Q: The target is a polyketide cyclase/dehydrase from Pseudonocardia: MVGVQRVMTVRTPAETVLRYLSDHGNSEIWDPTVRSSTRSDGGGPIVVGAAWRTVAVWGGRESELDHTLQELTAGRVVFVAENPAVSATEEIVVEPAEGGGSVVSFHARVRLKGLLKLAAPFLRREFERHGDELERILPPVLERLQGSAPAPPP

The starting minibinder is: MSLPDELHYLVDFIKNYENMEEMARALAAGLRELGVTRADFEYAKNRTSDEKQKRLYQAFIDALRELEEEEQ

Predicted complex (target, then binder):
Amino acid sequence: MVGVQRVMTVRTPAETVLRYLSDHGNSEIWDPTVRSSTRSDGGGPIVVGAAWRTVAVWGGRESELDHTLQELTAGRVVFVAENPAVSATEEIVVEPAEGGGSVVSFHARVRLKGLLKLAAPFLRREFERHGDELERILPPVLERLQGSAPAPPP
Amino acid sequence: MSLPDELHYLVDFIKNYENMEEMARALAAGLRELGVTRADFEYAKNRTSDEKQKRLYQAFIDALRELEEEEQ
Repeated sequence: MVGVQRVMTVRTPAETVLRYLSDHGNSEIWDPTVRSSTRSDGGGPIVVGAAWRTVAVWGGRESELDHTLQELTAGRVVFVAENPAVSATEEIVVEPAEGGGSVVSFHARVRLKGLLKLAAPFLRREFERHGDELERILPPVLERLQGSAPAPPP
Repeated sequence: MSLPDELHYLVDFIKNYENMEEMARALAAGLRELGVTRADFEYAKNRTSDEKQKRLYQAFIDALRELEEEEQ
């Protein structure tokens, strides 16, 4: 099991943040490991059971995963991902912050299958780097959901 | 998933790391404990045209050979 967790604060309201992040197709924009994520269930509403086919890039290697929305509440989104080599859980918790913004907690965990389990110690640095990139990329994306903001209110 | 597919995922996963040969040596003992043989790697090596993958498969073969010789 290899995991990473990051906490970020943004000025965007929690409801808006949660709605955006519950659509895994948007991960093409904010997750540098996602090359594409396309609805695989016919394109209906974003509800529990919604599914995407994701092409992810790790260590320069593309892999395909099936993502499913497992949980969607007012403050929490959980995706589970699966392919023959790995299973993963992506948990996103969004809480209102004082001043009208949000605190966003991202927790990803990956279970490697078969012979790949031997590679787990070598993956930890990749996961930490991914977490650092996420902290840099995701907040500006979420803040743009409110449009241009040259001087946000305190 | 078949053994050739598992070896492909493993090799493909680590081939872009700067220390990929060191990683192969570190993994070889665990692979041997799981019953993976040099012949399994030779078979997999012969099925790719990617030179970086071939180098890495050869690193696994060399590491397994070294372990076998040390345990005799």

A: Every structure and binding effect discussed here is computed rather than measured.

Q: The first step makes L10R, D12E and L27M in the binder. Leu10 packs against the target's Leu116, Asp12 forms a salt bridge with its Arg61, and Leu27 lies on its Leu118 and Phe122. Is predicted binding poorer?

A: Yes, far poorer, and no reliable pose emerges. Putting charged arginine against a leucine is a plausible cause, though the three swaps cannot be separated.

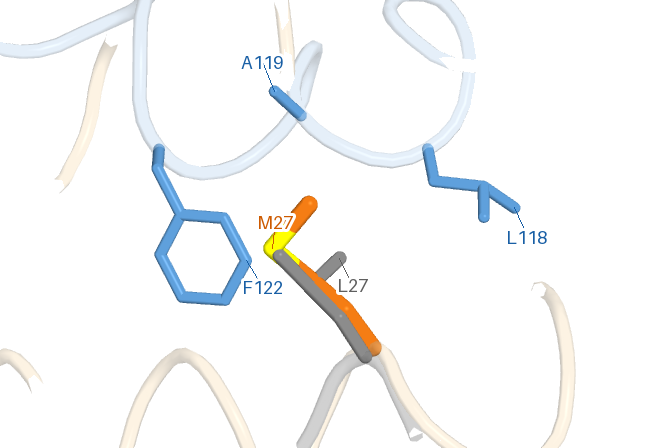
L27M near the target's Leu118, Ala119 and Phe122, overlaid on the earlier pose, with the old side chain gray, the new orange and target residues blue. In every panel, a dashed line is a polar contact in that particular model; the discussion ignores those that don't recur across predictions.

Q: Next come N16K, M23F, A26L and L27M. Asn16 hydrogen-bonds to the backbone of the target's Gly59, while Met23, Leu27 and, marginally, Ala26 meet its Phe122. Is this a predicted improvement?

A: No, a regression, with the placement uncertain. Larger side chains at 23 and 26 may crowd the target's Phe122.

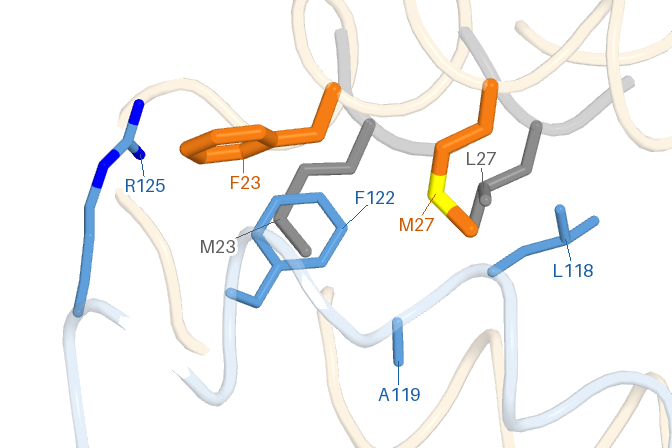
L27M and M23F beside the target's Leu118, Ala119, Phe122 and Arg125.

Q: Suppose D12A, F13H and V36S are present. Asp12 pairs with the target's Arg61, Phe13 contacts its Leu123, and Val36 its Leu115. Would the modelled binder be poorer?

A: Yes, poorer, and its pose is doubtful. Alanine cannot form the salt bridge, and two hydrophobic contacts turn polar, so any of the three could contribute.

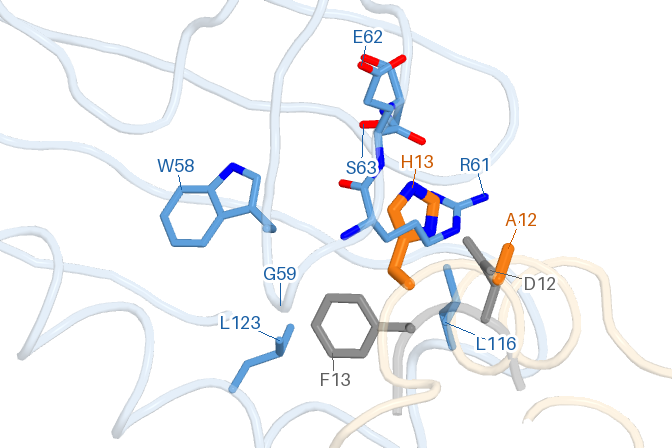
F13H and D12A overlaid on the earlier pose, near the target's Trp58, Arg61, Leu116 and Leu123.

Q: The binder's Met1 rests on the target's Pro84 and Ala85. Is computed binding worse or better with M1S?

A: Neither; it is about unchanged. Serine makes no lasting contact, which suggests this terminal packing contributes little.

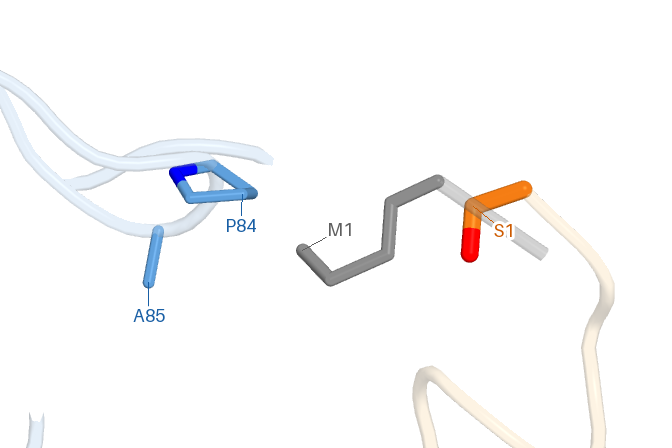
M1S beside the target's Pro84 and Ala85.

Q: Asp12 bridges to the target's Arg61, Tyr17 hydrogen-bonds to its Glu126, and Leu34 touches its Leu118. In which direction do D12S, Y17L and L34I push predicted binding?

A: Downward, leaving no dependable pose. Serine lacks aspartate's charge and leucine lacks tyrosine's hydroxyl, so the loss of two polar links may be responsible.

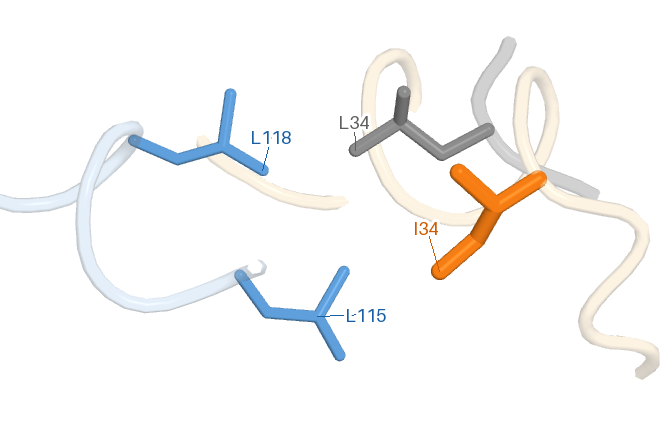
L34I overlaid on the earlier pose, near the target's Leu115 and Leu118.

Q: Glu6 lies against the target's Leu115 and hydrogen-bonds to its backbone, while Phe13 contacts its Leu123. Do E6D and F13E leave the target bound more firmly in the model?

A: No, less firmly, and the arrangement is unresolved. Aspartate may be too short for that backbone bond, and glutamate brings charge to a hydrophobic surface.

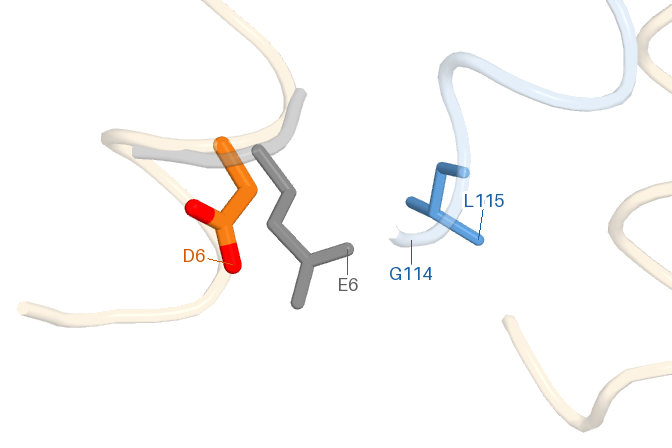
E6D overlaid on the earlier pose, beside the target's Gly114 and Leu115.

Q: Now M1S comes with Y17E. Met1 touches the target's Pro84 and Ala85, and Tyr17 bonds to its Glu126. Is this variant predicted to bind more poorly than the incumbent?

A: Yes, and it has no trustworthy pose. Since M1S alone is about neutral, Y17E is the likely cause, removing a ring and placing one acid near another.

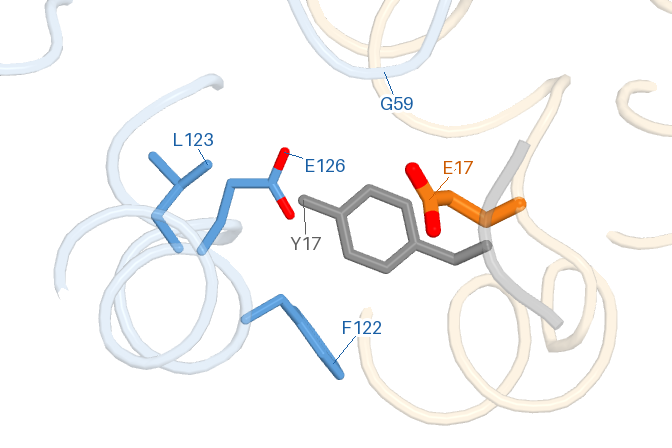
Y17E near the target's Gly59, Phe122, Leu123 and Glu126.

Q: Do Y17H and V36I improve computed binding? Tyr17 again starts bonded to the target's Glu126, and Val36 packed against its Leu115.

A: No, they bring a large regression with no settled pose. Histidine may lack tyrosine's reach, or isoleucine may crowd the loop. The starting design remains the incumbent.

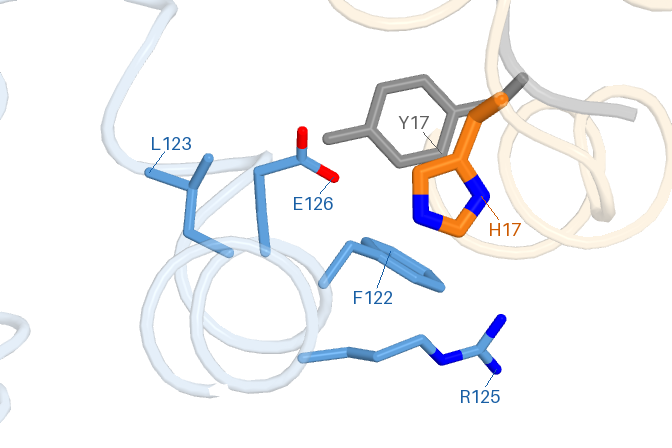
Y17H near the target's Phe122, Leu123, Arg125 and Glu126.

Q: Suppose we make N16G and Q53R. Asn16 bonds to the backbone of the target's Gly59, and Gln53 has no stable contact. Would predicted binding be poorer?

A: No, better, and both swaps carry forward. Gly16 only grazes the target's Gly59 and Arg61, and Arg53 makes no steady contact. The binder's Tyr17 now packs on Gly59, its Tyr9 shifts from Arg61 to Pro84, and its Lys15 nears the like-charged Arg61. Glycine may let the end of the first helix settle closer, though neither swap is tested alone.

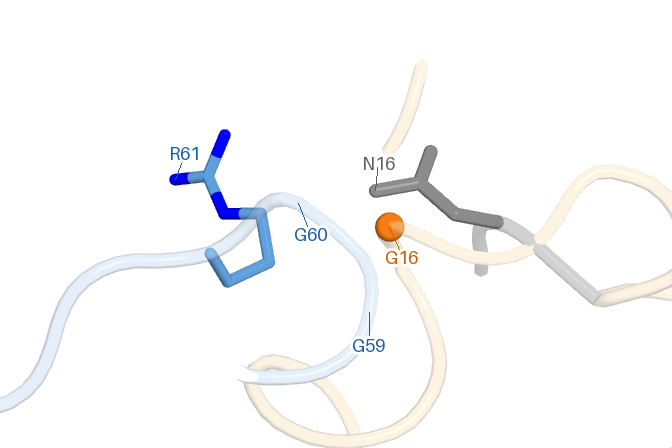
N16G beside the target's Gly59, Gly60 and Arg61.

Q: Is modelled binding worse or better with D5E, L27T and D40T? Leu27 lies on the target's Leu118 and Phe122; the two aspartates have no regular partner there.

A: Better, so this becomes the incumbent. Thr27 meets the target's Leu118 and Ala119, while Glu5 and Thr40 stay clear. The binder's Leu3 and Leu10 gain contact with Leu115, and its Glu22 with Phe122. Its Glu6 loses the backbone bond, and its Leu34 and Val36 lose packing. A smaller residue at 27 may let the helices reseat, but the credit belongs to the set.

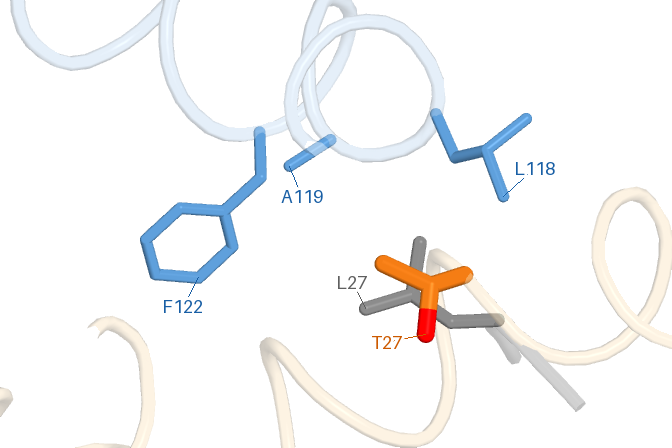
L27T against the target's Leu118, Ala119 and Phe122.

Q: Tyr17 now nestles against the target's Trp58, Gly59 and Phe122, while Arg47 makes no steady contact. Which way do Y17Q and R47N move predicted binding?

A: Sharply downward. Gln17 merely brushes the target's Gly59 and Glu126, and Asn47 stays clear. The binder's Glu6 regains its backbone bond, but its Glu22 leaves Phe122. Glutamine probably cannot replace the ring's broad packing surface.

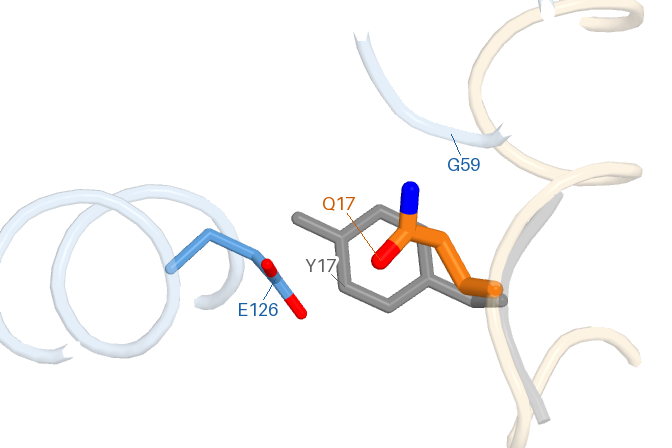
Y17Q near the target's Gly59 and Glu126, with the old binder overlaid on the new pose.

Q: Leu31, in the binder's second helix, contacts the target's Leu118. Is L31F expected to hold the target more firmly?

A: No, less firmly. Phenylalanine touches the same Leu118, so the contacts do not explain the drop. The larger, rigid ring may simply fit less well.

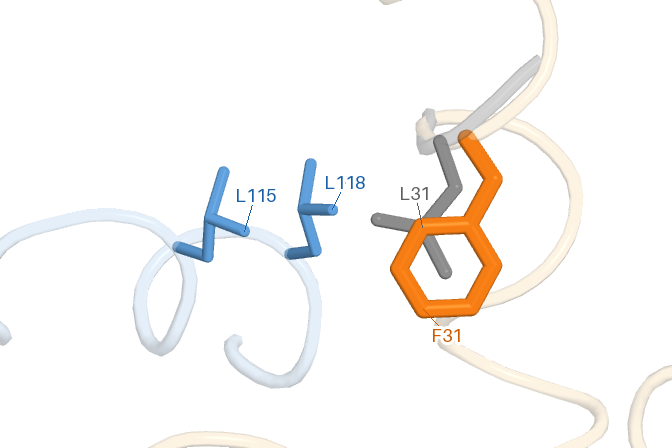
L31F beside the target's Leu115 and Leu118.

Q: Take Y9H, Y17Q, M23A and L67V. Tyr9 covers the target's Pro84 and Ala85, Tyr17 its Trp58, Gly59 and Phe122, and Met23 its Ala119 and Phe122. Leu67 is off the interface. Is computed binding poorer than the incumbent's?

A: Yes, much poorer, with no credible pose. Three contacting side chains shrink together, probably removing too much packing.

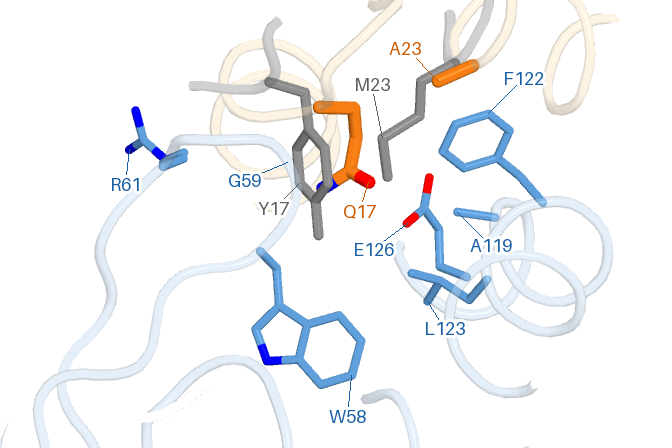
Y17Q and M23A near the target's Trp58, Gly59, Ala119, Phe122 and Glu126.

Q: Are E6Q, Y9F, Y17E and L34E a predicted improvement? Glu6 touches the target's Leu115, Tyr9 its Pro84 and Ala85, and Tyr17 its Trp58, Gly59 and Phe122. Leu34 skims its Leu115 and Leu118.

A: No, a regression. Gln6 and Glu34 both pack on the target's Leu115, and Gln6 bonds to its backbone. However, Phe9 only grazes Ala85 and Leu116, and Glu17 sits near the target's Glu126. Lost aromatic packing and charge repulsion may outweigh the gains.

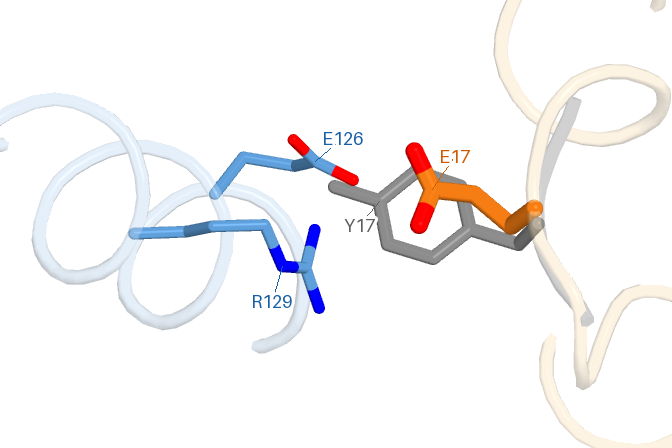
Y17E near the target's Glu126 and Arg129, with the old binder overlaid on the new pose.

Q: Suppose K15L, N19D, L34A and E51P are introduced. Lys15 and Glu51 have no stable target contact, Asn19 skims the target's Phe122, and Leu34 its Leu115 and Leu118. Would the modelled binder be poorer?

A: No, better, and all four are kept. Asp19 forms a salt bridge with the target's Arg125. Leu15 brushes Arg61, Ala34 brushes Leu115, and Pro51 stays away. The binder's Asp12 gains a salt bridge to Arg61, its Phe13 reaches Phe122, and its Tyr17 bonds to the Gly59 backbone, although Leu3, Leu10 and Glu22 lose some packing. Adding an acid near one arginine and removing a positive charge near another plausibly helps.

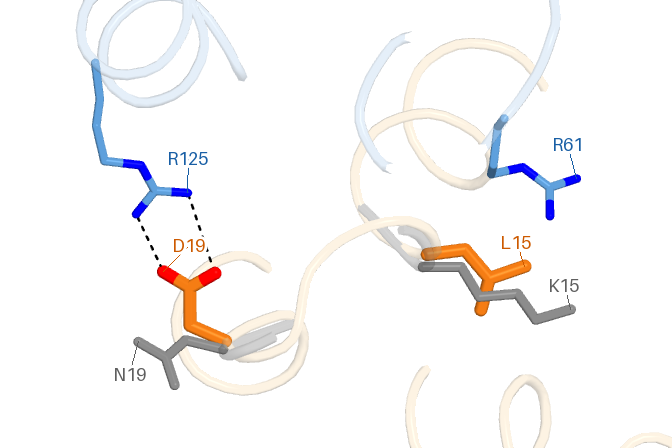
N19D and K15L near the target's Arg125 and Arg61, with the old binder overlaid on the new pose.

Q: Pro4, early in the binder's first helix, has no steady target contact. Is predicted binding worse or better with P4M?

A: Better, making a new incumbent. Met4 has no steady contact either, but the binder's Met1 now rests on the target's Pro84 and its Leu3 on Leu115. The effect looks indirect: freeing the backbone from proline's ring may reposition the start of the helix.

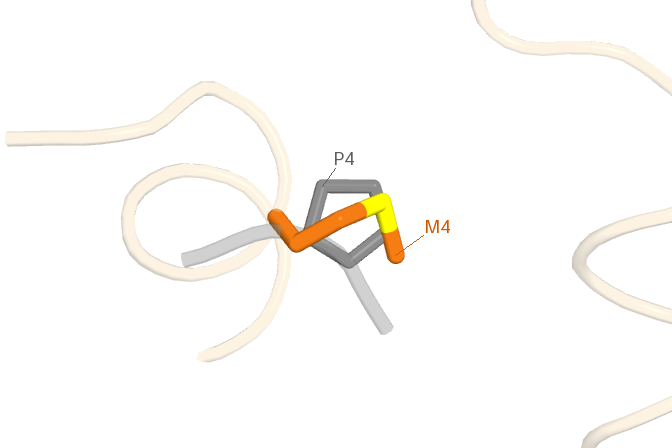
P4M, with no target residue close enough to be drawn.

Q: In which direction do Y9Q, F13R and Y17D push computed binding? Tyr9 lies on the target's Pro84 and Ala85, and Phe13 among its Leu116, Ala119, Phe122 and Leu123. Tyr17 touches its Glu126 and Gly59, bonding to the latter's backbone.

A: Steeply downward. Arg13 keeps the target's Leu116 and Leu123 and forms a salt bridge with Glu126. But Gln9 retains only Ala85, Asp17 loses contact, and the binder's Asp12 loses its bridge to Arg61. A new charge pair apparently cannot make up for three aromatic rings.

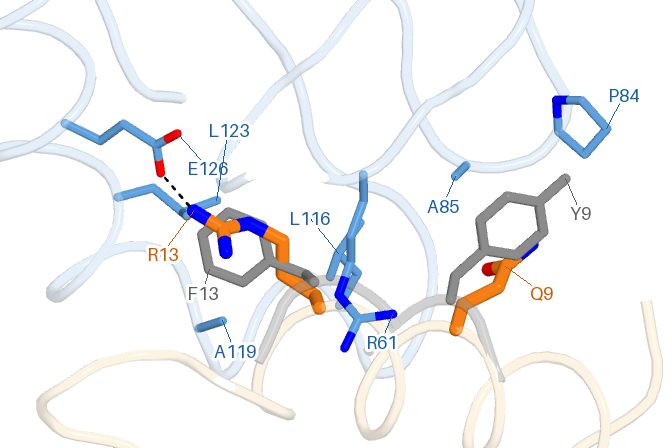
F13R and Y9Q near the target's Pro84, Ala85, Leu116, Leu123 and Glu126.

Q: Do L7T, L10F and D12E give a firmer predicted hold? Leu7 contacts the target's Leu115, and Leu10 its Leu115 and Leu116. Asp12 holds its Arg61 through a salt bridge and a backbone hydrogen bond.

A: No, a far weaker one. Thr7 hardly reaches the target's Leu115, Phe10 adds Leu118, and Glu12 keeps only the salt bridge. The binder's Tyr17 loses its bond to Gly59, while its Glu6 and Leu15 lose packing. Extra bulk at 10 or extra length at 12 may displace the helix.

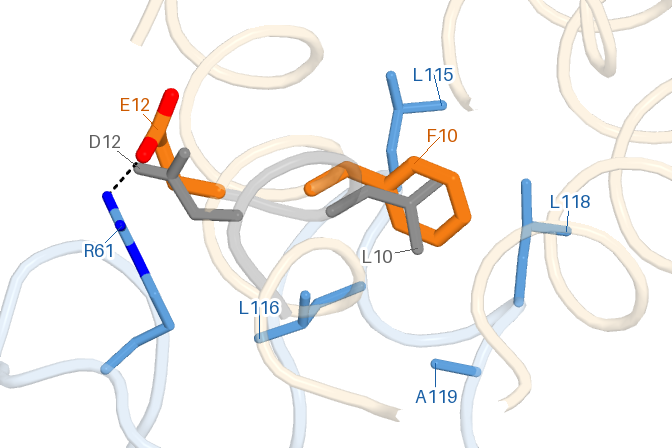
L10F and D12E near the target's Arg61, Leu115, Leu116 and Leu118.

Q: Which design is best overall?

A: The one carrying P4M, D5E, K15L, N16G, N19D, L27T, L34A, D40T, E51P and Q53R. It is predicted to bind far better than the start, with a confidently modelled interface.

Its sequence is: MSLMEELHYLVDFILGYEDMEEMARATAAGLREAGVTRATFEYAKNRTSDPKRKRLYQAFIDALRELEEEEQ

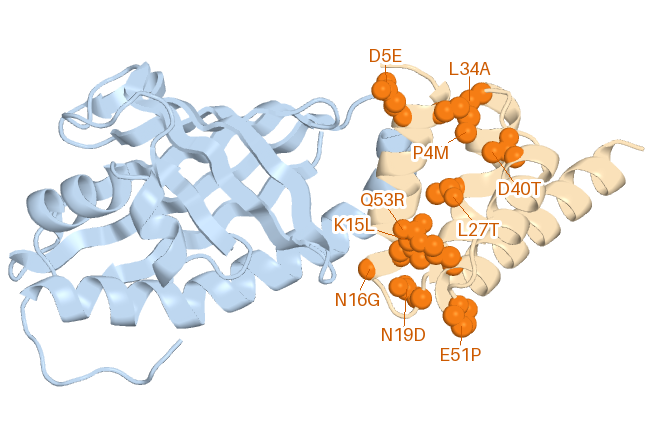
The final complex, with the target pale blue, the binder pale orange and side chains that differ from the start as orange spheres.

Q: What does this target want from a binder?

A: The predictions favor hydrophobic cover for the target's helical surface from Leu115 to Leu123. On the binder, that means leucines at 3, 7, 10 and 31, phenylalanine at 13, methionine at 23, and small residues such as Ala26 and Thr27.

Around that patch, they favor Glu6 at the backbone of the target's Leu115, Tyr9 over its Pro84 and Ala85, and Tyr17 between its Gly59 and Glu126. Aspartates at 12 and 19 suit the target's Arg61 and Arg125. The favored binder also has methionine at 4, uncharged leucine at 15 and glycine at 16.

Most swaps come in groups, so individual preferences are inferred. Still, the predictions argue against charge at binder positions 10 and 13, extra bulk at 10 and 31, and replacing Asp12. Most consistently, they argue against giving up Tyr17, especially for an acid facing the target's Glu126.